Client: Which surface of the target, a pyrroline-5-carboxylate reductase family protein from Enterobacteriaceae, does this 67-residue minibinder cover?

Target: MEKKSGFIGCGNMGKAILGGLIASGQVQPGQIWVYTPSPDKVAALHDQYGINAAQSAQEVAQVADIIFGAVKPGVMVKVLSDVAS

Starting binder: SEEELEKLPKYIIMLYEENGKEVIRVFVRKEDKELDKVAKLAIKLFKKNFPGEVIPFGKVFDLLNNQ

In silico complex, binder last:
């Protein structure tokens, strides 16, 4: 199984890493899930890169082996706690 | 519990701003000597794009305990 990657939040830093991973050829767009609170931003990333649009942060954390969190640590802890329970 | 940890991602890479500076911090579920190549690439990409800090690796268990 190849690694699935996820982004929870995708601001300036997230986009730079997302684009670079895809450009490197080491991660295919179909192996990436992205969730942001802004549906327009997720849709734009889907249209641009072909990544999977997640419906929640928990979806990303459940699917992906490697996740990138562009959120405050407390928010990430909450997401992870929900998934672990 | 160990079963709860198994439900979590193997790598959690935090990207945030602290004191106006971009920060990347990597949390691993298991300590290893060889970081996943995707995680290594992500750090490299961060360093290329931002003047921010790479904080020493932590464990996912410690993150969940607000460490």
């Amino acid at each position: 199984m190849e690694k699935k990657s996820g982004f929870i939040g995708c601001g300036n830093m997230g986009k730079a890493i997302l684009g670079g991973l895809i450009a490197s050829g080491q991660v295919q767009p179909g192996q990436i899930w992205v969730y942001t609170p802004s549906p327009d931003k997720v849709a734009a990333l889907h249209d641009q890169y072909g990544i999977n649009a997640a419906q929640s942060a928990q979806e990303v954390a459940q699917v992906a082996d490697i996740i990138f969190g562009a959120v405050k640590p407390g928010v990430m802890v909450k997401v992870l706690s929900d998934v672990a329970s | 519990s160990e079963e709860e940890l198994e439900k979590l991602p193997k790598y959690i890479i935090m990207l945030y701003e602290e004191n106006g500076k971009e920060v990347i911090r990597v949390f691993v579920r298991k300590e290893d000597k060889e970081l996943d190549k995707v995680a290594k690439l992500a750090i490299k990409l961060f360093k290329k794009n931002f003047p921010g800090e790479v904080i020493p690796f932590g464990k996912v268990f410690d993150l969940l305990n607000n460490q």

Consultant: It covers an exposed strand edge and the largely hydrophobic helices on either side. The binder's first strand forms backbone hydrogen bonds with target Asp65, Ile67 and Gly69. Its second helix lies across target Ile17, Leu21 and Phe68, while its first loop and last helix meet the region around target Leu80. All structures and binding effects here are computed, not measured.

Client: Would the binder mutant Glu4Arg/Tyr11Trp be preferred over the starting design?

Consultant: Yes, it is predicted to bind far better and becomes the template for further mutations. Arg4 touches target Ala84 as glutamate did. Trp11 keeps tyrosine's backbone bonds to target Asp65 and Ile67 and its contact with Ile66. Nearby packing shifts, but the contacts do not explain so large a gain, and this pair alone cannot show which mutation matters.

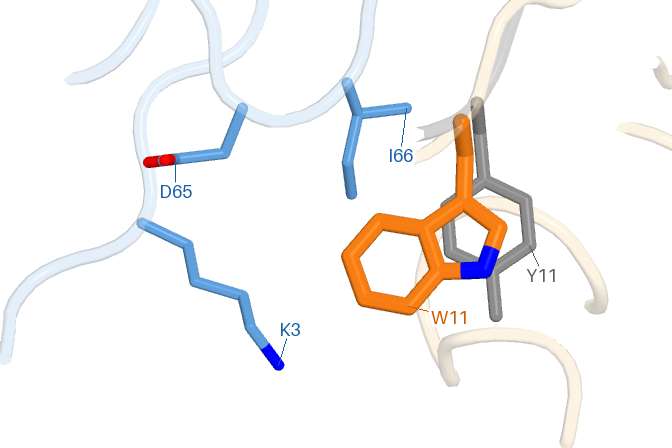
Tyr11Trp near target Lys3, Asp65 and Ile66, with the old side chain gray, the new orange and target residues blue. Each close-up shows one of several predicted models, with close polar atoms joined by dashes; only those that persist from model to model count as bonds in the text.

Client: What does Asn49Tyr/Leu64His do to the strength of the complex?

Consultant: It weakens the modelled complex, so the template stays. Asn49 rests against target Ala16, which tyrosine only grazes. In the last helix, Leu64 meets target Leu80, whereas the more polar histidine finds no lasting partner. Either loss could be responsible.

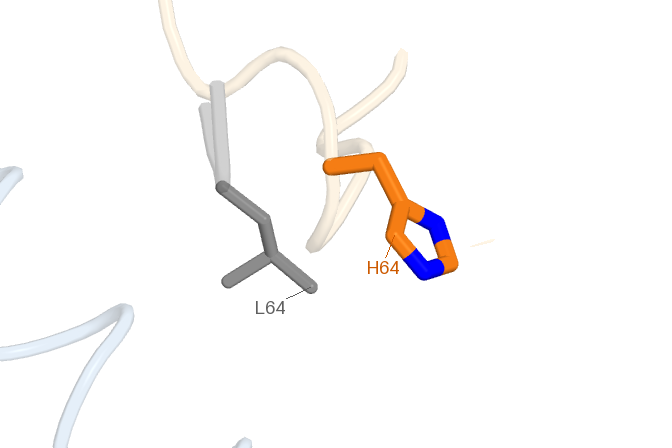
Leu64His, with the old binder overlaid on the new pose and no target residue close enough to draw.

Client: How does Met14Leu/Val38Ile alter the way the binder recognises the target?

Consultant: Predicted recognition improves, and both mutations enter the template. Leu14, in the first strand, retains target Pro73 and Met76. Ile38, in the second helix, retains target Leu21, Val27 and Ile66, and its extra carbon may fill that hydrophobic patch better. Binder Leu15 also gains a backbone bond to target Val71, although binder Asp36 loses its salt bridge to target Lys3.

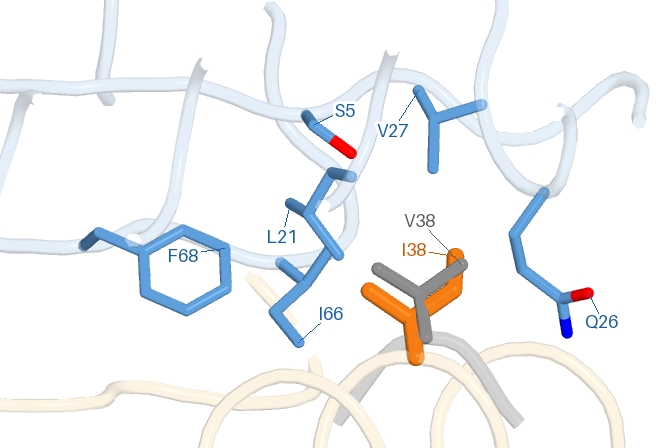
Val38Ile among target Ser5, Leu21, Gln26, Val27, Ile66 and Phe68.

Client: Is Leu35Arg predicted to bind the target more strongly?

Consultant: No, it appears to bind more weakly and is set aside. Leu35, in the second helix, lies against target Lys3, Asp65 and Ile66, and arginine holds none of them steadily. Lost packing probably costs it, and a positive charge may sit poorly near that lysine.

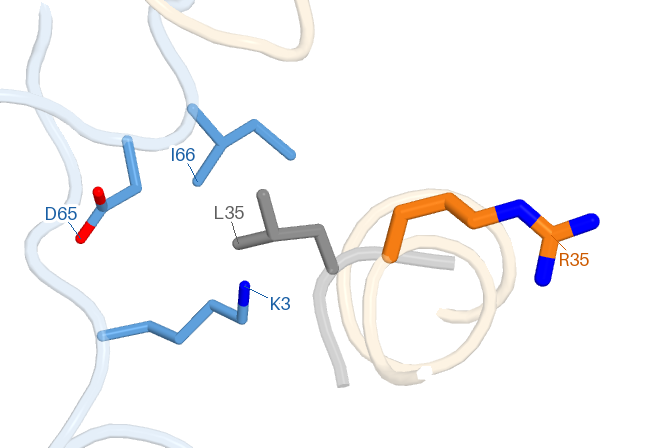
Leu35Arg beside target Lys3, Asp65 and Ile66.

Client: Would Ile38Val/Leu45Ile be preferred over the template?

Consultant: No, the template is predicted to bind better. Val38 keeps the same neighbours, and Ile45 still meets target Ile17, Gly20 and Leu21. Binder Leu15 loses its bond to target Val71, however. A smaller side chain at 38 or different branching at 45 could loosen the helix's fit.

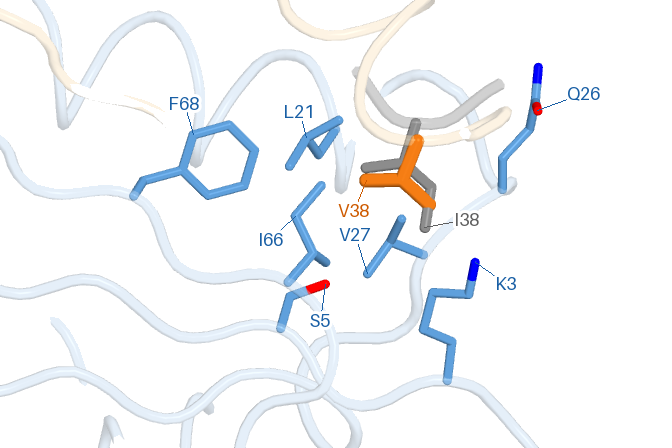
Ile38Val among target Lys3, Ser5, Leu21, Gln26, Val27, Ile66 and Phe68.

Client: What does Ile13Tyr/Leu35His do to the strength of the complex?

Consultant: It weakens it greatly in the prediction. Tyr13 preserves isoleucine's backbone bonds and contacts with target Ile66 and Phe68, but its ring may crowd the centre of the interface, since binder Ile38 loses target Leu21. His35, like arginine, gives up leucine's contacts. Both may contribute.

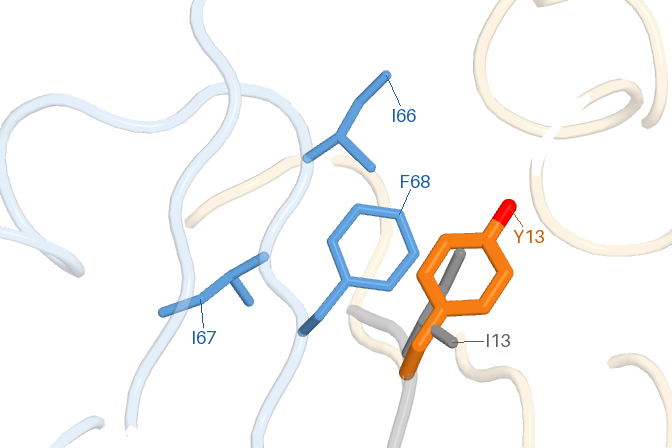
Ile13Tyr against target Ile66, Ile67 and Phe68.

Client: How does Leu14Asn/Gln67Arg alter recognition?

Consultant: Predicted recognition is essentially unchanged, so the template stands. Asn14 loses target Pro73, keeps Met76 and hydrogen-bonds to the target backbone at Gly69 and Val71, perhaps an even trade of packing for polar bonds. The binder's terminal Gln67 only brushes target Val77, so arginine has little contact to lose.

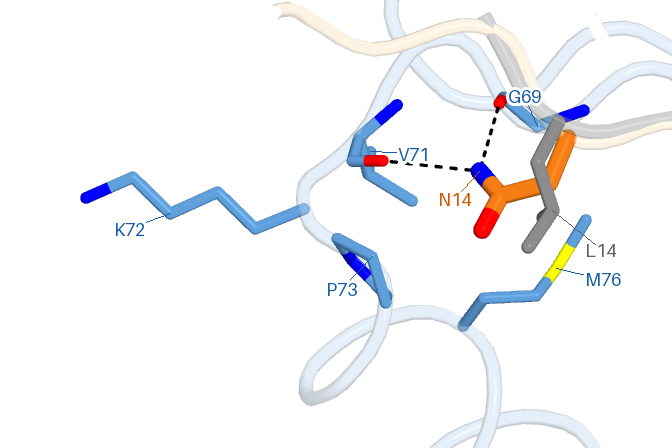
Leu14Asn near target Gly69, Val71, Lys72, Pro73 and Met76.

Client: Is Leu8Met predicted to bind more strongly?

Consultant: No, it appears comparable. Leu8, in the first loop, reaches target Leu80, Val83 and Ala84, while methionine retains only Leu80. Binder Pro9 and Ile12 pick up target Leu80 and Met76 respectively, which may compensate.

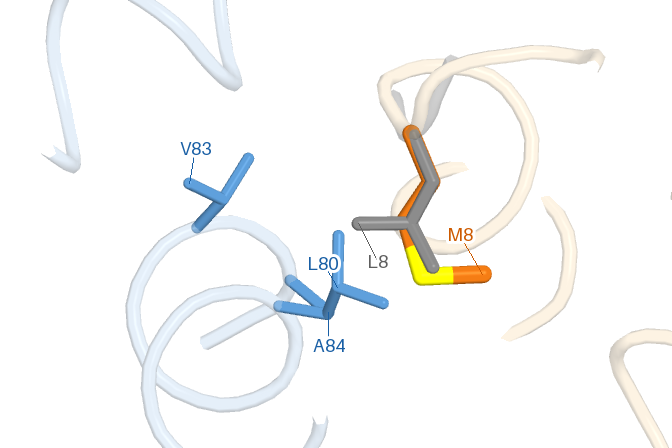
Leu8Met beside target Leu80, Val83 and Ala84.

Client: Would Pro9Leu/Leu15Val be preferred for engaging the target?

Consultant: No, the template is expected to bind better. Pro9 nestles against target Ala61, Ala64 and Ile67, whereas leucine merely skims Asp65. Shortening binder Leu15 preserves target Met13 and the Gly69 bond but sacrifices Ile17, Phe68, Ala70 and the Val71 bond. Both ends of the binder strand seem less well seated.

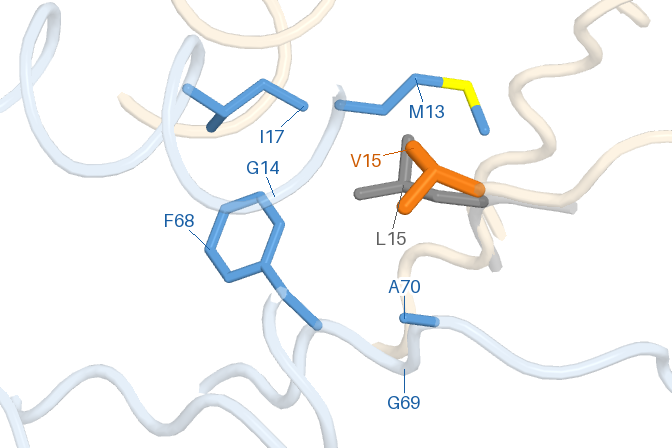
Leu15Val among target Met13, Gly14, Ile17, Phe68, Gly69 and Ala70.

Client: What does Glu22Asp/Gln67Gly do to the strength of the complex?

Consultant: Nothing notable is predicted. In the binder's second strand, the shorter Asp22 still touches target Met13. Gly67 has only glancing contact with target Pro73 and Val77, much as glutamine has with Val77, suggesting that the terminal side chain contributes little.

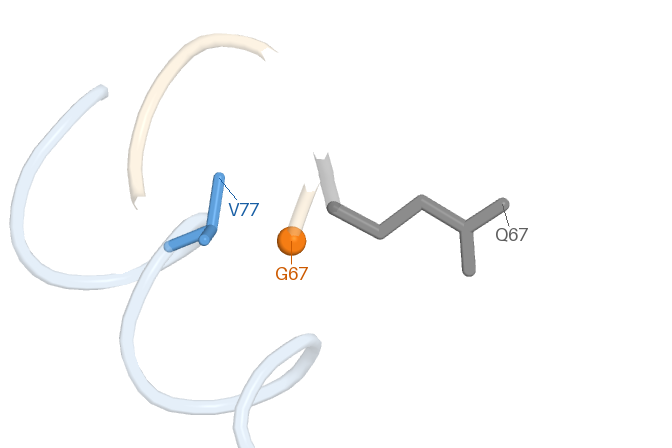
Gln67Gly near target Val77.

Client: How does Pro9His/Trp11Lys alter recognition?

Consultant: Predicted recognition worsens sharply. His9 abandons proline's packing and hardly reaches target Asp65, while binder Arg4 and Leu8 lose target Ala84 and Val83 respectively. Lys11 keeps the backbone bonds and target Ile66, but a charged chain may cover that hydrophobic residue less well than a ring. The two effects cannot be separated.

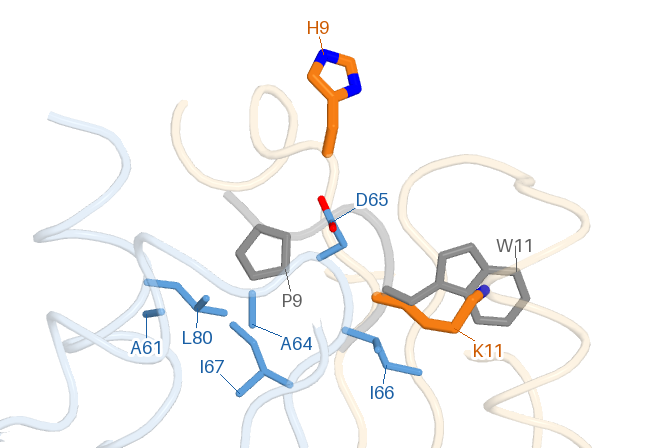
Pro9His/Trp11Lys near target Ala61, Ala64, Asp65, Ile66, Ile67 and Leu80.

Client: Is Glu22Asp alone predicted to bind more strongly?

Consultant: No, it appears comparable. Both acids contact target Met13, and the contacts gained and lost elsewhere seem to balance. Side-chain length apparently matters little between these two.

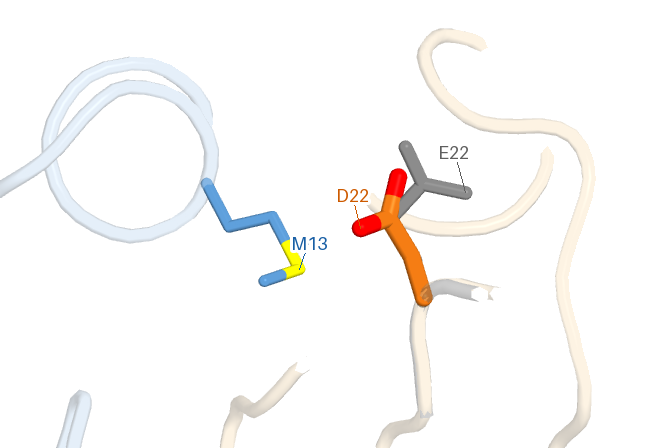
Glu22Asp beside target Met13.

Client: Would Pro9Tyr/Glu34Ile be preferred over the template?

Consultant: No, the template binds better in the prediction. Ile34, in the second helix, keeps target Lys3 and removes a negative charge near target Glu2. Tyr9, though, loses proline's packing, and binder Lys10 exchanges its backbone pairing with target Asp65 for other hydrogen bonds. Proline's compact, rigid ring probably suits this turn, although each replacement comes with a second mutation.

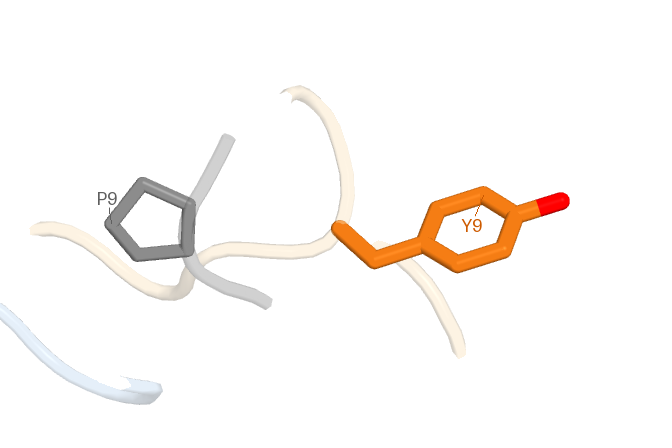
Pro9Tyr, with the old binder overlaid on the new pose and no target residue close enough to draw.

Client: What does Trp11Tyr do to the strength of the complex?

Consultant: It strengthens the modelled complex, so tyrosine returns to the template. Both rings touch target Ile66, with the same backbone bonds to Asp65 and Ile67, so the contacts do not explain the preference. The result suggests that the earlier gain owes more to Glu4Arg, though the surrounding sequence now differs.

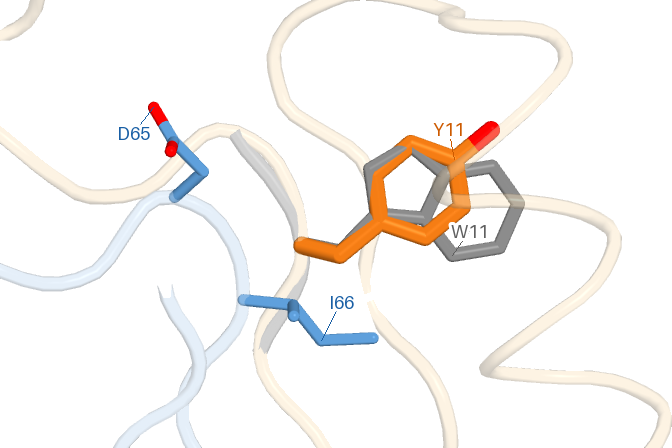
Trp11Tyr beside target Asp65 and Ile66.

Client: How does Leu14Gln/Glu34Met alter recognition?

Consultant: Predicted recognition is about the same, and neither mutation is kept. Gln14 holds target Pro73 but loses Met76, while Met34 touches target Lys3 as glutamate does. Binder Leu15 gains target Phe68, possibly offsetting the loss. Position 14 again seems to tolerate an amide.

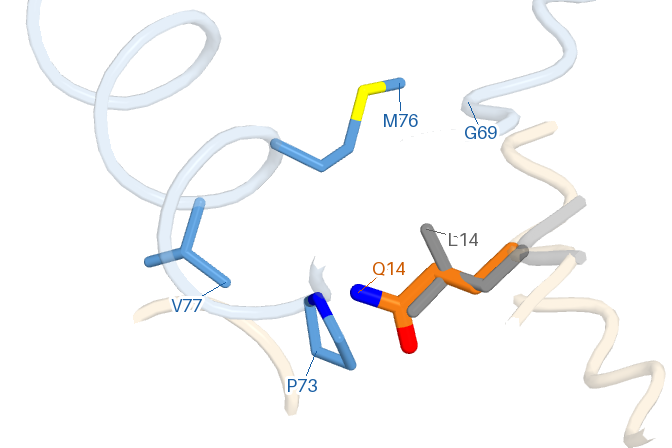
Leu14Gln near target Gly69, Pro73, Met76 and Val77.

Client: Is Asn49Gln predicted to bind more strongly?

Consultant: No, it appears comparable. The longer amide makes only faint contact with target Ala16, and binder Leu45 loses target Ile17. Asparagine's closer fit at this end of the second helix therefore seems dispensable.

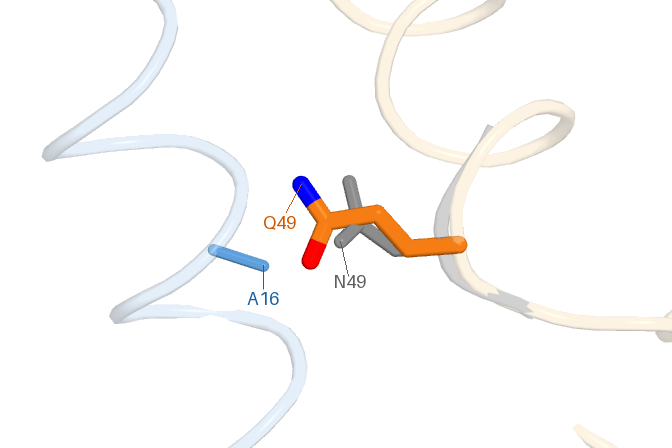
Asn49Gln beside target Ala16.

Client: Would Arg4Ser/Glu34Phe be preferred over the template?

Consultant: No, neither is predicted to bind better. Ser4 keeps target Ala84 and adds a hydrogen bond to its backbone, while Phe34 maintains contact with target Lys3. Arginine thus seems unnecessary at position 4, where losing the original glutamate may be what counts.

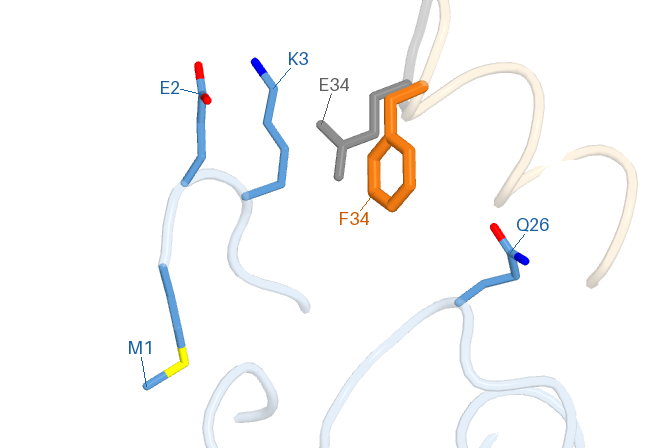
Glu34Phe near target Met1, Glu2, Lys3 and Gln26.

Client: What does Ile13Met do to the strength of the complex?

Consultant: It is predicted to weaken it. Methionine retains target Ile66 and Phe68 and the backbone bonds to Ile67 and Gly69, so no lost contact accounts for this. Isoleucine branches next to the backbone and favors strands, so it may hold this segment better than flexible methionine.

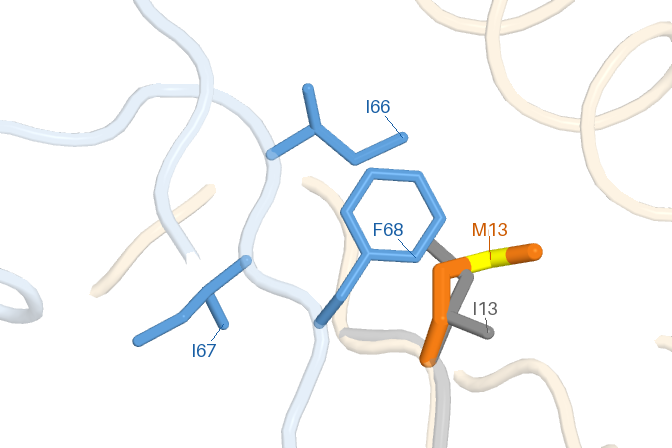
Ile13Met against target Ile66, Ile67 and Phe68.

Client: Which design comes out best overall?

Consultant: The template carrying Glu4Arg/Met14Leu/Val38Ile, with the original Tyr11. It is predicted to bind far better than the start, and its interface is modelled with confidence.

Final binder: SEERLEKLPKYIILLYEENGKEVIRVFVRKEDKELDKIAKLAIKLFKKNFPGEVIPFGKVFDLLNNQ

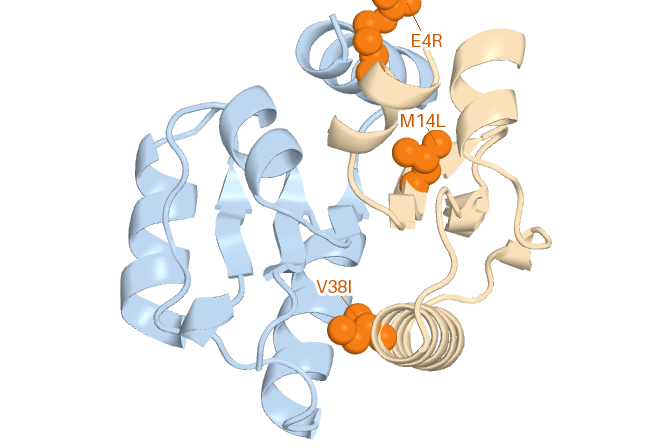
The final complex, with the target pale blue, the binder pale orange and side chains that differ from the start as orange spheres.

Client: What does this target want from a binder?

Consultant: The predictions favor a strand, binder positions 10 to 15, paired with the target backbone from Asp65 to Gly69. They favor proline leading into it at 9, tyrosine over tryptophan at 11, isoleucine at 13 and probably leucine's reach at 15. Around it, they favor aliphatic side chains: binder Leu35, Ile38 and Leu45 over the patch around target Ile66 and Leu21, and binder Leu64 against target Leu80. Several of these preferences rest on paired mutations, while those at 11, 13 and 35 are isolated.

There is more freedom at binder positions 14, 22, 34 and 67, and either arginine or serine appears to suit 4. The predictions discourage replacing Pro9, putting an aromatic or flexible side chain at 13, shortening Leu15, or exchanging the leucines at 35 and 64 for polar or charged residues.